A tryptophan on the C-terminal helix of GAH_00692, a UPF0235 protein from Geoglobus, marked a site that also included a pair of phenylalanines and the edge of a strand. A 93-residue minibinder was varied against this site, and each variant was compared with its parent, the best design up to that point. All structures and effects described here were computed, and none was tested by experiment.

Target sequence: MGARVRVHVTPKSKRSEVAGYDEWKKAIIVRVRAPPEGGKANREVEQLLSEFFGTSVEIVSGHRSRDKVVEIKGMSEEEVYAWVKGV

Starting binder sequence: GETFELRFLMVKDKLRVGVFKRSKNGYIVIAAIRIDVSNLSEEQKEVLKEFDKLKSFQIKSDKFKPGQKEDKIEIVLEAMIKFLEENKKEESQ

Predicted complex (target, then binder):
């Protein structure tokens, strides 16, 4: 299906943006504008990452947590990290 | 205009091209696409790999806005053309 990778989300941010890769968390760091409740932050994370990677991204665990796992269709884990770390 | 970053990644026969706006602490996505380049010659693929080694290229525009989905292929193509022109591709090879 696709690579499953960890994401750390900061909600209620001024901008919807990818901050990079955190070597200690082994996670992609993202900031979203939406508040954490009501599912809006999750939808924003999926949209932001789908645009960033140019493919479908879905949250597969951690829906109620800042620390999530997403599935990125059409990419291997190696491809995902190469793309993110190139920033 | 504003400054944007153009990024390339080639893995096997898939070329990813992204246009991002750098913020103070991250990147805002303008457009990113994946292009299947399996039909290109080996020479053409080697040219694309040379651009993959460039981490960023700054372009200025007032047309690249977040959320322009219907224009993202056009945005990427414009960015790539500007990148190639600014890297002196018109010089003999």
């Amino acid at each position: 299906m696709g690579a499953r990778v960890r994401v750390h989300v900061t909600p209620k941010s001024k901008r919807s943006e990818v901050a990079g890769y955190d070597e200690w968390k082994k996670a992609i760091i993202v900031r979203v504008r939406a508040p954490p409740e009501g599912g809006k932050a999750n939808r924003e994370v999926e949209q932001l990452l789908s645009e960033f990677f140019g493919t479908s991204v879905e949250i597969v665990s951690g829906h109620r947590s800042r620390d999530k796992v997403v599935e990125i269709k059409g990419m291997s884990e190696e491809e995902v990290y190469a793309w993110v770390k190139g920033v | 205009g504003e400054t944007f970053e153009l990024r390339f990644l080639m893995v096997k026969d898939k070329l990813r091209v992204g246009v991002f706006k750098r913020s103070k602490n991250g990147y805002i996505v303008i457009a990113a696409i994946r292009i299947d380049v399996s039909n290109l010659s080996e020479e053409q693929k080697e040219v694309l790999k040379e651009f993959d080694k460039l981490k960023s290229f700054q372009i200025k525009s007032d047309k690249f806005k977040p959320g322009q989905k219907e224009d993202k292929i056009e945005i990427v193509l414009e960015a790539m053309i500007k990148f190639l022109e600014e890297n002196k591709k018109e010089e003999s090879q």

The first variant combined R7G and R16V. The binder's Arg7 had lain against the target's Trp83, Gly86 and Val87 and hydrogen-bonded to the Trp83 backbone, while Arg16 had touched Met75 and Trp83 and bonded to the Phe53 backbone. Binding-wise, the variant was predicted to be impaired. No reliable pose emerged, perhaps because shortening both side chains left Trp83 poorly covered.

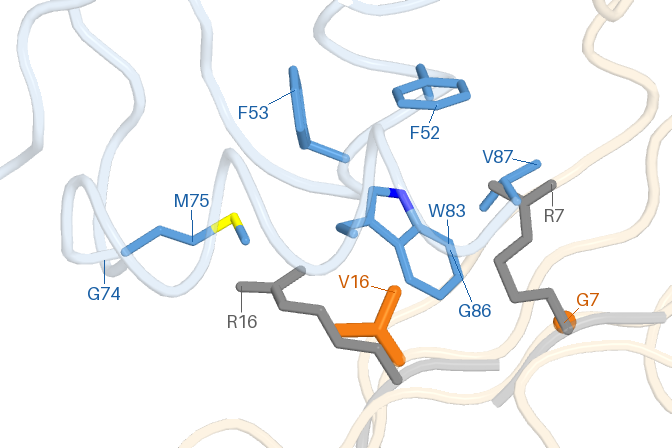
R7G and R16V near the target's Phe53, Met75 and Trp83, with old side chains in gray, new ones in orange and target residues in blue. These views use one predicted model apiece and draw its polar contacts as dashes; the text follows the consensus of the predictions, so the two can differ.

R7F was then paired with V11S, at a valine that rested on the target's Glu79. In the model, the pair appeared inconsequential for binding, and the parent was retained. Phe7 touched the target's Trp83 and Val87 but gave up Gly86 and the backbone hydrogen bond, while Ser11 bonded to Glu79. Gains and losses may have cancelled.

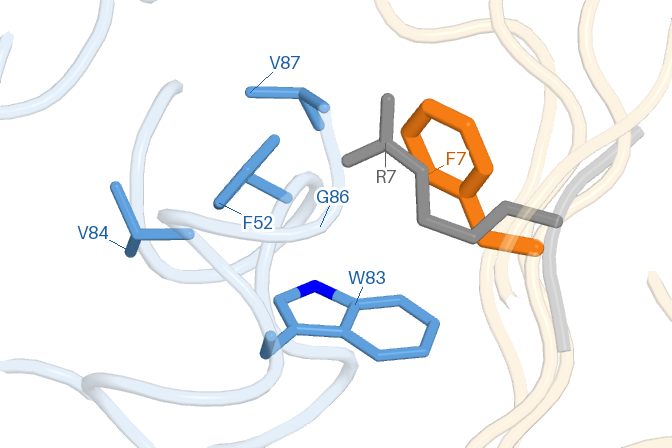
R7F beside the target's Trp83, Gly86 and Val87.

R7M, made alone, replaced the same arginine over the target's Trp83, Gly86 and Val87. Versus the parent, it was predicted to bind better, and it was carried forward. Met7 kept those packing partners without the hydrogen bond, and the binder's Leu54 came to rest on Trp83 and Gly86. A flexible, uncharged chain probably suited this largely nonpolar patch.

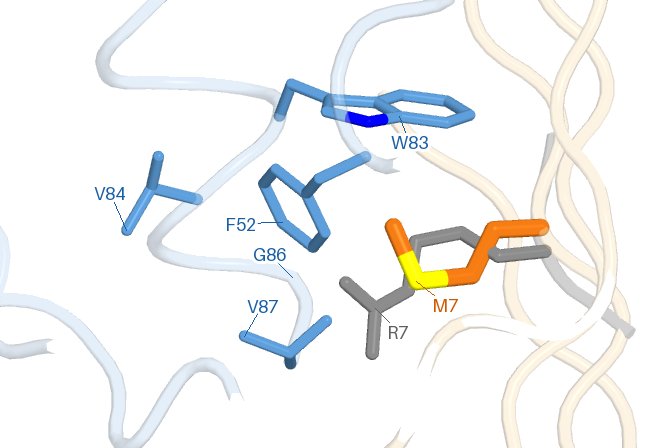
R7M with the target's Trp83, Gly86 and Val87.

Y27L and F64L followed. The binder's Tyr27 had paired backbone to backbone with the target's Val18 and leaned on Val87, whereas Phe64 had no lasting contact. The modelled variant was better able to bind the target and became the parent. Leu27 preserved both interactions, so the aromatic ring seemed dispensable. The binder's Ile28 gained contact with the target's Glu17 as Leu54 lost its contacts, and neither replacement could be credited alone.

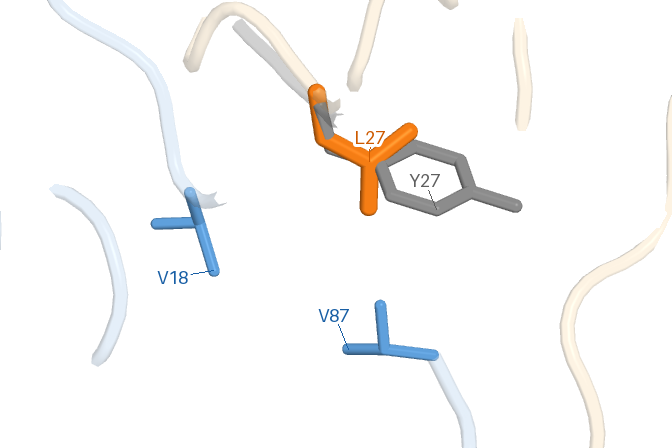
Y27L next to the target's Val18 and Val87.

L9R and F20M altered a leucine lying on the target's Glu79, Ala82 and Trp83 and a phenylalanine lying on Phe52 and Trp83. The variant's affinity was estimated to be far lower than the parent's, and it could not be placed with confidence. A charge beside the tryptophan, the loss of an aromatic ring, or both could have disrupted the nonpolar contact.

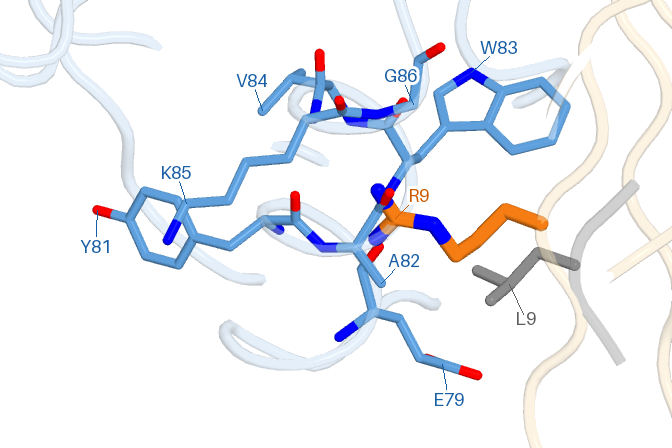
L9R, laid onto the parent's pose, near the target's Glu79, Ala82 and Trp83.

Another variant joined L9V, L27E and L54Y. Leu9 had covered the target's Glu79, Ala82 and Trp83, Leu27 had met Val18 and Val87, and Leu54 had no persistent partner in this parent. Predicted binding was severely impaired, with no dependable pose. Valine may have been too short, glutamate ill suited to the target's Val87, or tyrosine too bulky.

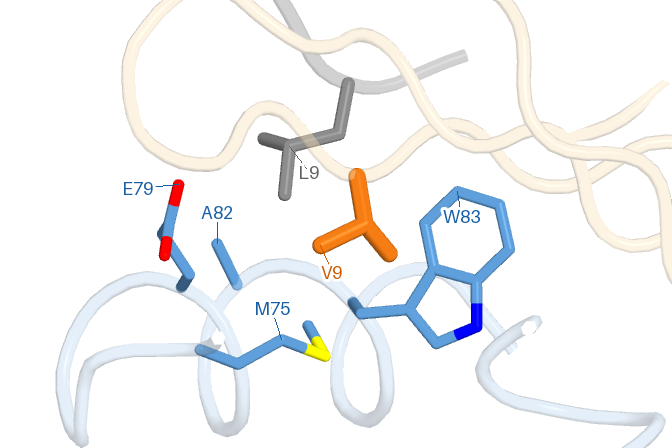
L9V, superimposed on the parent's pose, facing the target's Glu79, Ala82 and Trp83.

L9M revisited that leucine, together with S23T and K72R. Ser23 had hydrogen-bonded to the target's Glu17, and Lys72 had grazed Glu51. The combination appeared beneficial to predicted binding and was adopted. Met9 lay on the target's Ala82 and Trp83, Thr23 kept the Glu17 bond while adding packing against Arg15 and Glu17, and Arg72 only brushed Gly54. The binder's Arg22 also bonded to the Gly86 backbone, and Leu54 returned to Trp83. Conserving each side chain's character while adjusting its shape may have improved the fit.

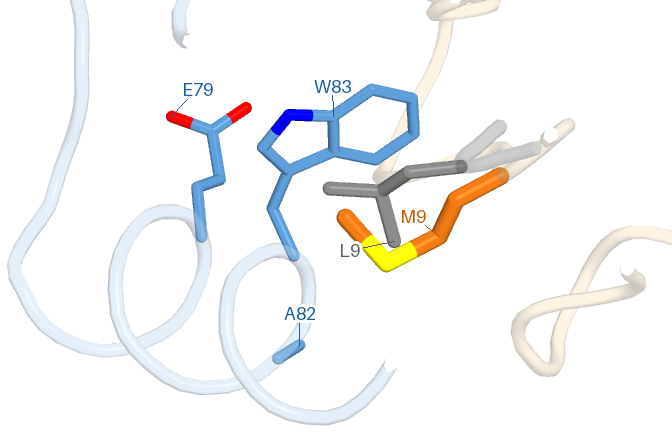
L9M alongside the target's Glu79, Ala82 and Trp83.

E5Q neutralized a binder glutamate that had no regular partner on the target. Versus the parent, it was computed to bind far worse. Gln5 scarcely reached the target's Gly86, the binder's Met9 shifted from Ala82 to Glu79, and Arg16 gained a bond to the Gly74 backbone. The binder's Arg22 lost its bond to Gly86, and Asn25 its packing on Arg31. The glutamate may have helped to position Arg22, although the contacts did not establish this.

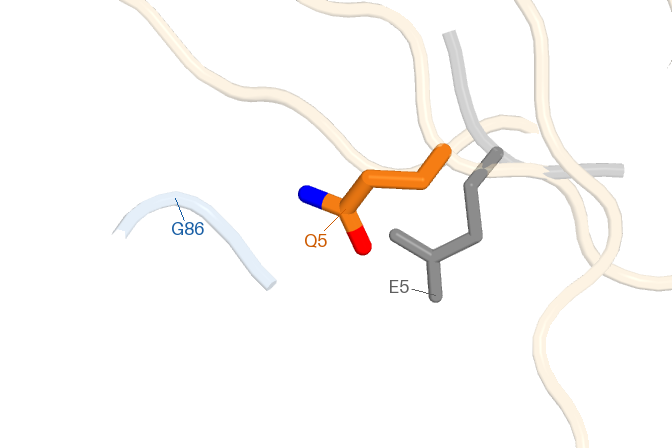
E5Q near the target's Gly86.

F8I was combined with V11S. Phe8 had only skimmed the target's Trp83, and Val11 had rested on Glu79. The variant was predicted to leave the binder better able to bind, and both replacements were kept. Ile8 remained marginal, whereas Ser11 both touched and hydrogen-bonded to the target's Glu79. A hydroxyl plausibly suited that carboxylate, but V11S had earlier been part of a neutral pair and was never isolated.

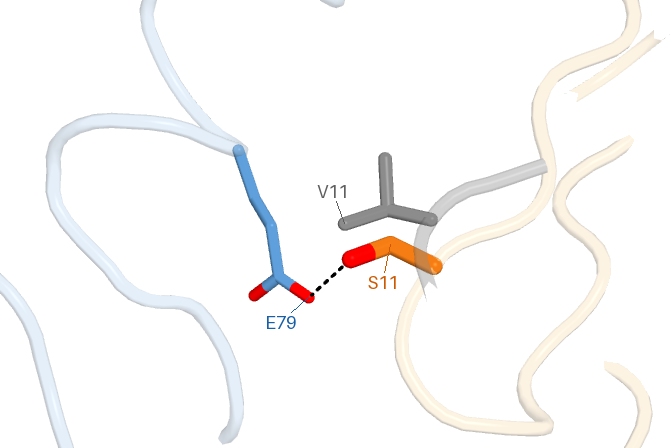
V11S opposite the target's Glu79.

K63D reversed the charge of a binder loop residue with no sustained target contact. Its affinity was estimated to be lower than the parent's. Asp63 likewise made no such contact, and the binder's Arg22 lost its bond to the target's Gly86 backbone. Any effect was presumably indirect.

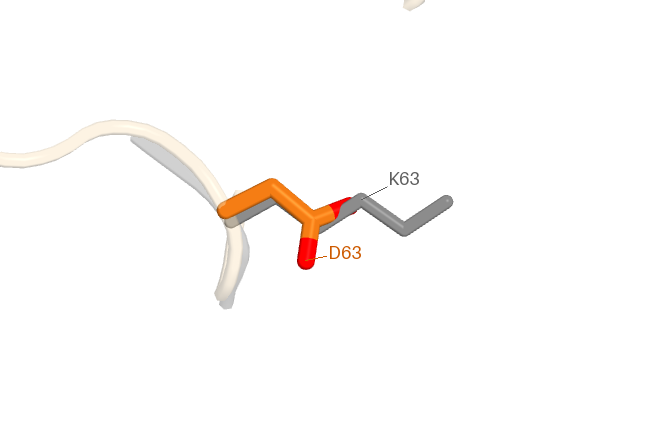
K63D, with no target residue close enough to be drawn.

K24E, A32S and F57S were introduced together. Of the original residues, only Ala32 had approached the target, lightly touching Glu51, Phe52 and Gly54. Binding-wise, the modelled variant was greatly impaired. Ser32 bonded to the target's Phe52 backbone, and the binder's Met7 and Phe20 reached Val87, but Ser11 lost its packing on Glu79, Arg22 its bond to Gly86 and Leu54 its contact with Trp83. Removing Phe57 might have loosened the binder's own fold.

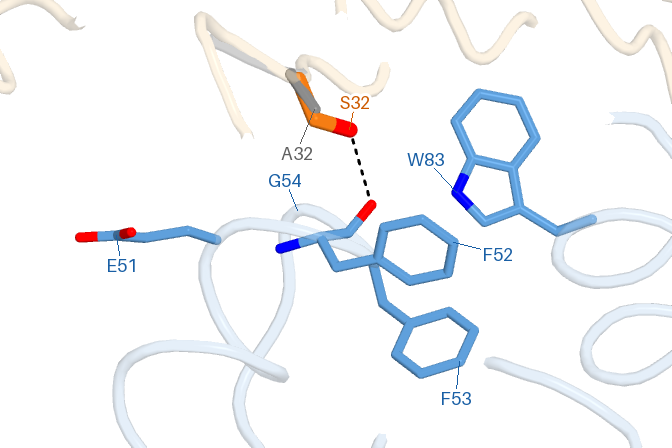
A32S beside the target's Glu51, Phe52 and Gly54.

I59V and Q68V changed two binder residues that did not steadily engage the target. In the prediction, they appeared highly detrimental to binding. Neither valine made lasting contact, yet the binder's Arg22 released the target's Gly86 and Val87, and Leu54 left Trp83. The contacts did not explain how the effect spread.

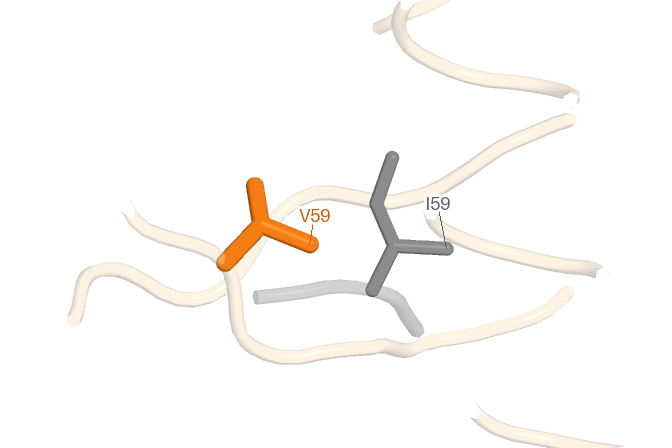
I59V, with the parent laid onto the variant's pose and no target residue near enough to show.

M7F came with G26I and K69E. Met7 had covered the target's Trp83 and Gly86, the Gly26 backbone had bonded to Glu17, and Lys69 had brushed Glu51. Relative to the parent, the variant was expected to bind much worse, and its pose was uncertain. Since Phe7 had been tolerated in an earlier setting, crowding at the glycine or a new negative charge near the target's Glu51 may have contributed.

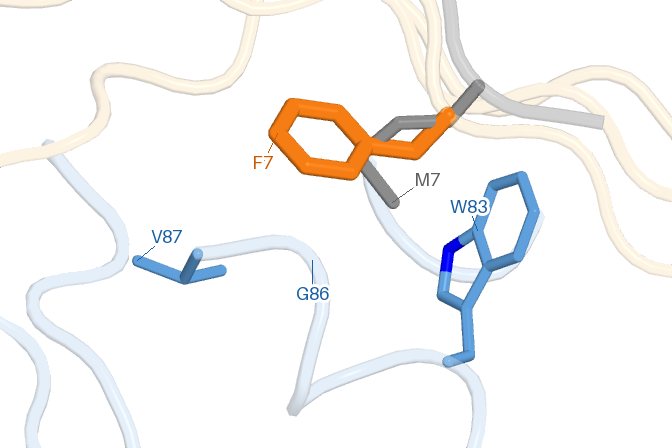
M7F, overlaid on the parent's pose, by the target's Trp83, Gly86 and Val87.

S38E and L54Y replaced a serine without steady contacts and a leucine that now sat on the target's Trp83 and Gly86. The modelled variant was far less able to bind. Glu38 found no lasting partner, and Tyr54 retained only Gly86. The binder's Met7 gained Val87, but Met9 lost Ala82 and Ser11 lost Glu79, suggesting that the larger ring disturbed packing along the target's helix.

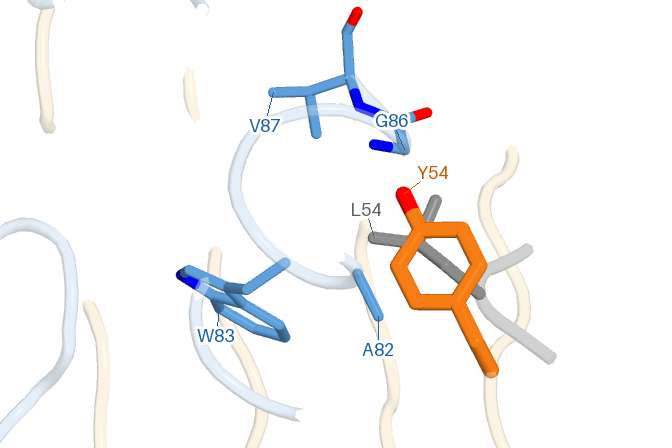
L54Y near the target's Ala82, Trp83 and Gly86.

V29P and R34V altered a valine lying on the target's Glu51 and Phe52 and an arginine bonded to Thr55. Affinity was estimated to fall below the parent's. Pro29 added contact with the target's Leu48, but Val34 merely grazed Phe53 and Gly54. The binder's Lys14 gained a bond to the Gly74 backbone, while Ile28 left Arg15. Proline lacks a backbone NH and may have distorted the strand, and the lost Thr55 bond may also have mattered.

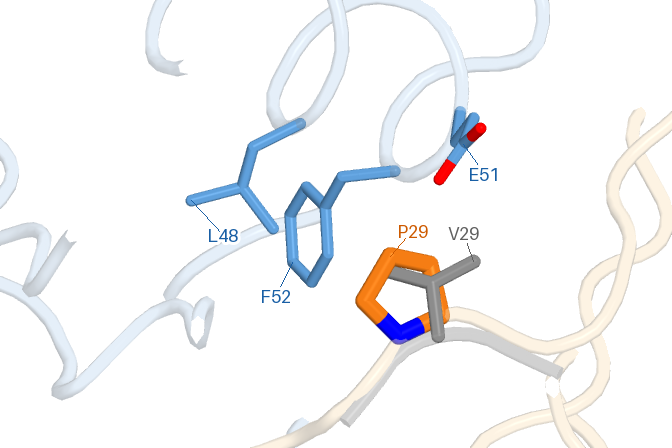
V29P with the target's Leu48, Glu51 and Phe52.

L27A shortened the leucine that met the target's Val18 and Val87, and was accompanied by L54Y over Trp83 and Gly86. Computed binding was strongly impaired. Ala27 kept both interactions, whereas Tyr54 exchanged Trp83 for Ala82, which the binder's Met9 lost. Every variant containing Tyr54 had fared much worse, implicating the ring, although it was never tried alone.

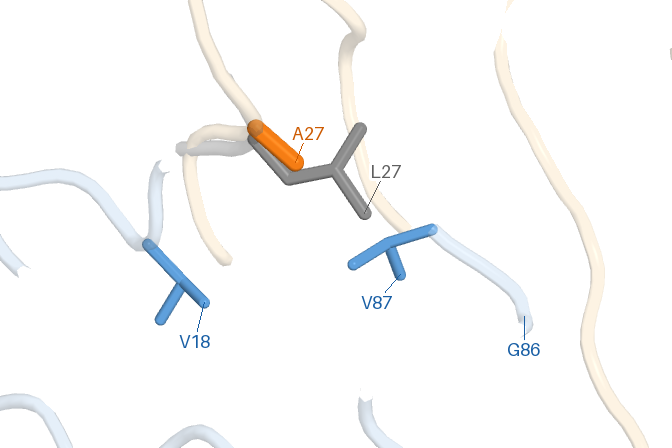
L27A next to the target's Val18 and Val87.

V29P, at the valine over the target's Glu51 and Phe52, was also paired with K49E, at a helical lysine lacking steady contacts. The pair appeared detrimental to modelled binding. Pro29 again reached the target's Leu48, while the binder's Arg22 lost its bond to Val87 and Asn25 traded packing on Arg31 for a backbone bond. The repeated decline was consistent with proline suiting this strand poorly despite its added contact.

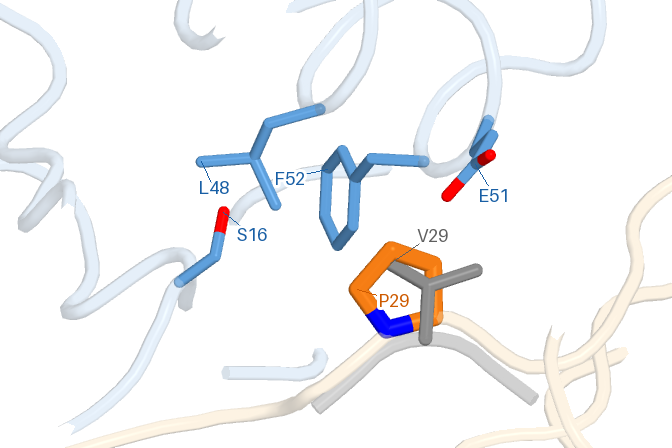
V29P near the target's Ser16, Leu48, Glu51 and Phe52.

E5L replaced the glutamate, which in this parent just reached the target's Gly86. Versus the parent, it was predicted to bind worse. Leu5 was equally peripheral, but the binder's Arg22 lost its bonds to the Gly86 and Val87 backbone. As with glutamine, removing the charge coincided with a loss at Arg22, supporting an indirect role for Glu5.

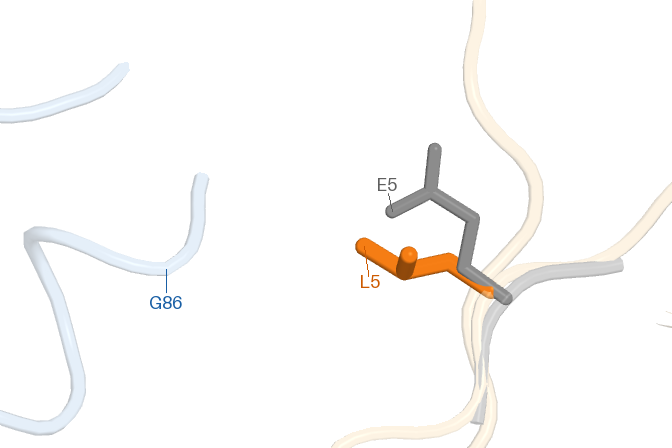
E5L beside the target's Gly86.

R22F and V29F put rings in place of the arginine bonded to the target's Gly86 and Val87 and the valine on Glu51 and Phe52. The variant was predicted to be much less able to bind and yielded no trustworthy pose. Phenylalanine could not supply the arginine's hydrogen bonds, and at position 29 it may have been too large.

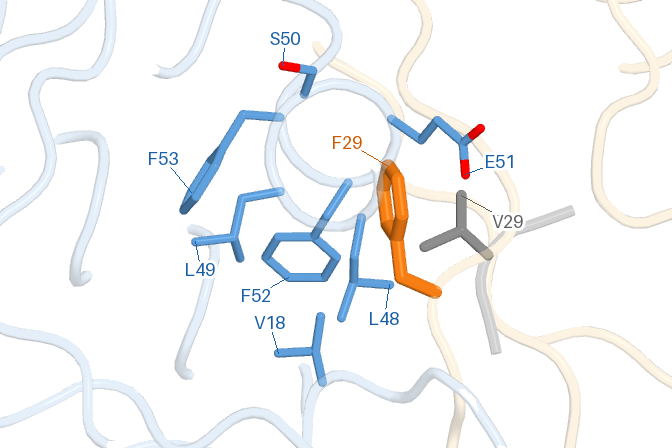
V29F, laid onto the parent's pose, near the target's Leu48, Glu51 and Phe52.

The best design therefore carried R7M, F8I, L9M, V11S, S23T, Y27L, F64L and K72R. It was predicted to bind far better than the starting design, with a confidently modelled interface.

Final binder sequence: GETFELMIMMSKDKLRVGVFKRTKNGLIVIAAIRIDVSNLSEEQKEVLKEFDKLKSFQIKSDKLKPGQKEDRIEIVLEAMIKFLEENKKEESQ

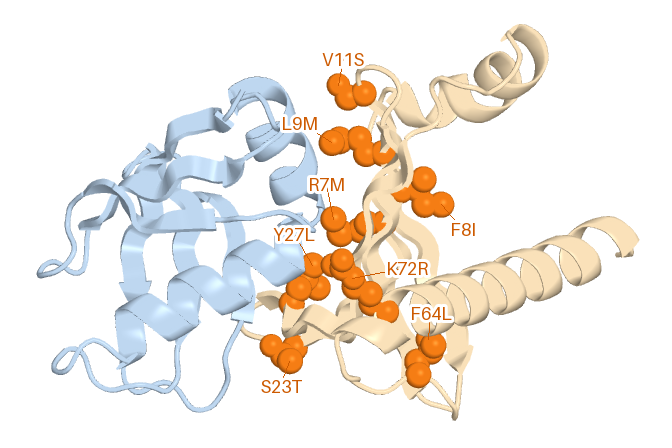
The final complex, with the target in pale blue, the binder in pale orange and side chains that differ from the start as orange spheres.

Overall, the predictions favored a nonpolar cover for the target's Trp83, formed by the binder's Met7, Met9, Phe20 and Leu54, with compact Val29 beside Phe20 on Phe52. Along the target's strand, they favored glycine at binder position 26 and leucine at 27, whose backbones bonded to Glu17 and Val18, with Ile28 against Arg15 and Glu17. Around these lay polar contacts: the hydroxyls of the binder's Ser11 and Thr23 faced the target's Glu79 and Glu17, Arg16 and Arg22 bonded to the backbone at Phe53 and Gly74 and at Gly86 and Val87 respectively, and Arg34 met Thr55.

The predictions disfavored removing the binder's Glu5 or placing aspartate at 63, even though neither position was central to the interface. On the weaker evidence of combined replacements, they also argued against charges at 9 or 27, tyrosine at 54, proline or phenylalanine at 29, and loss of the hydrogen-bonding arginines.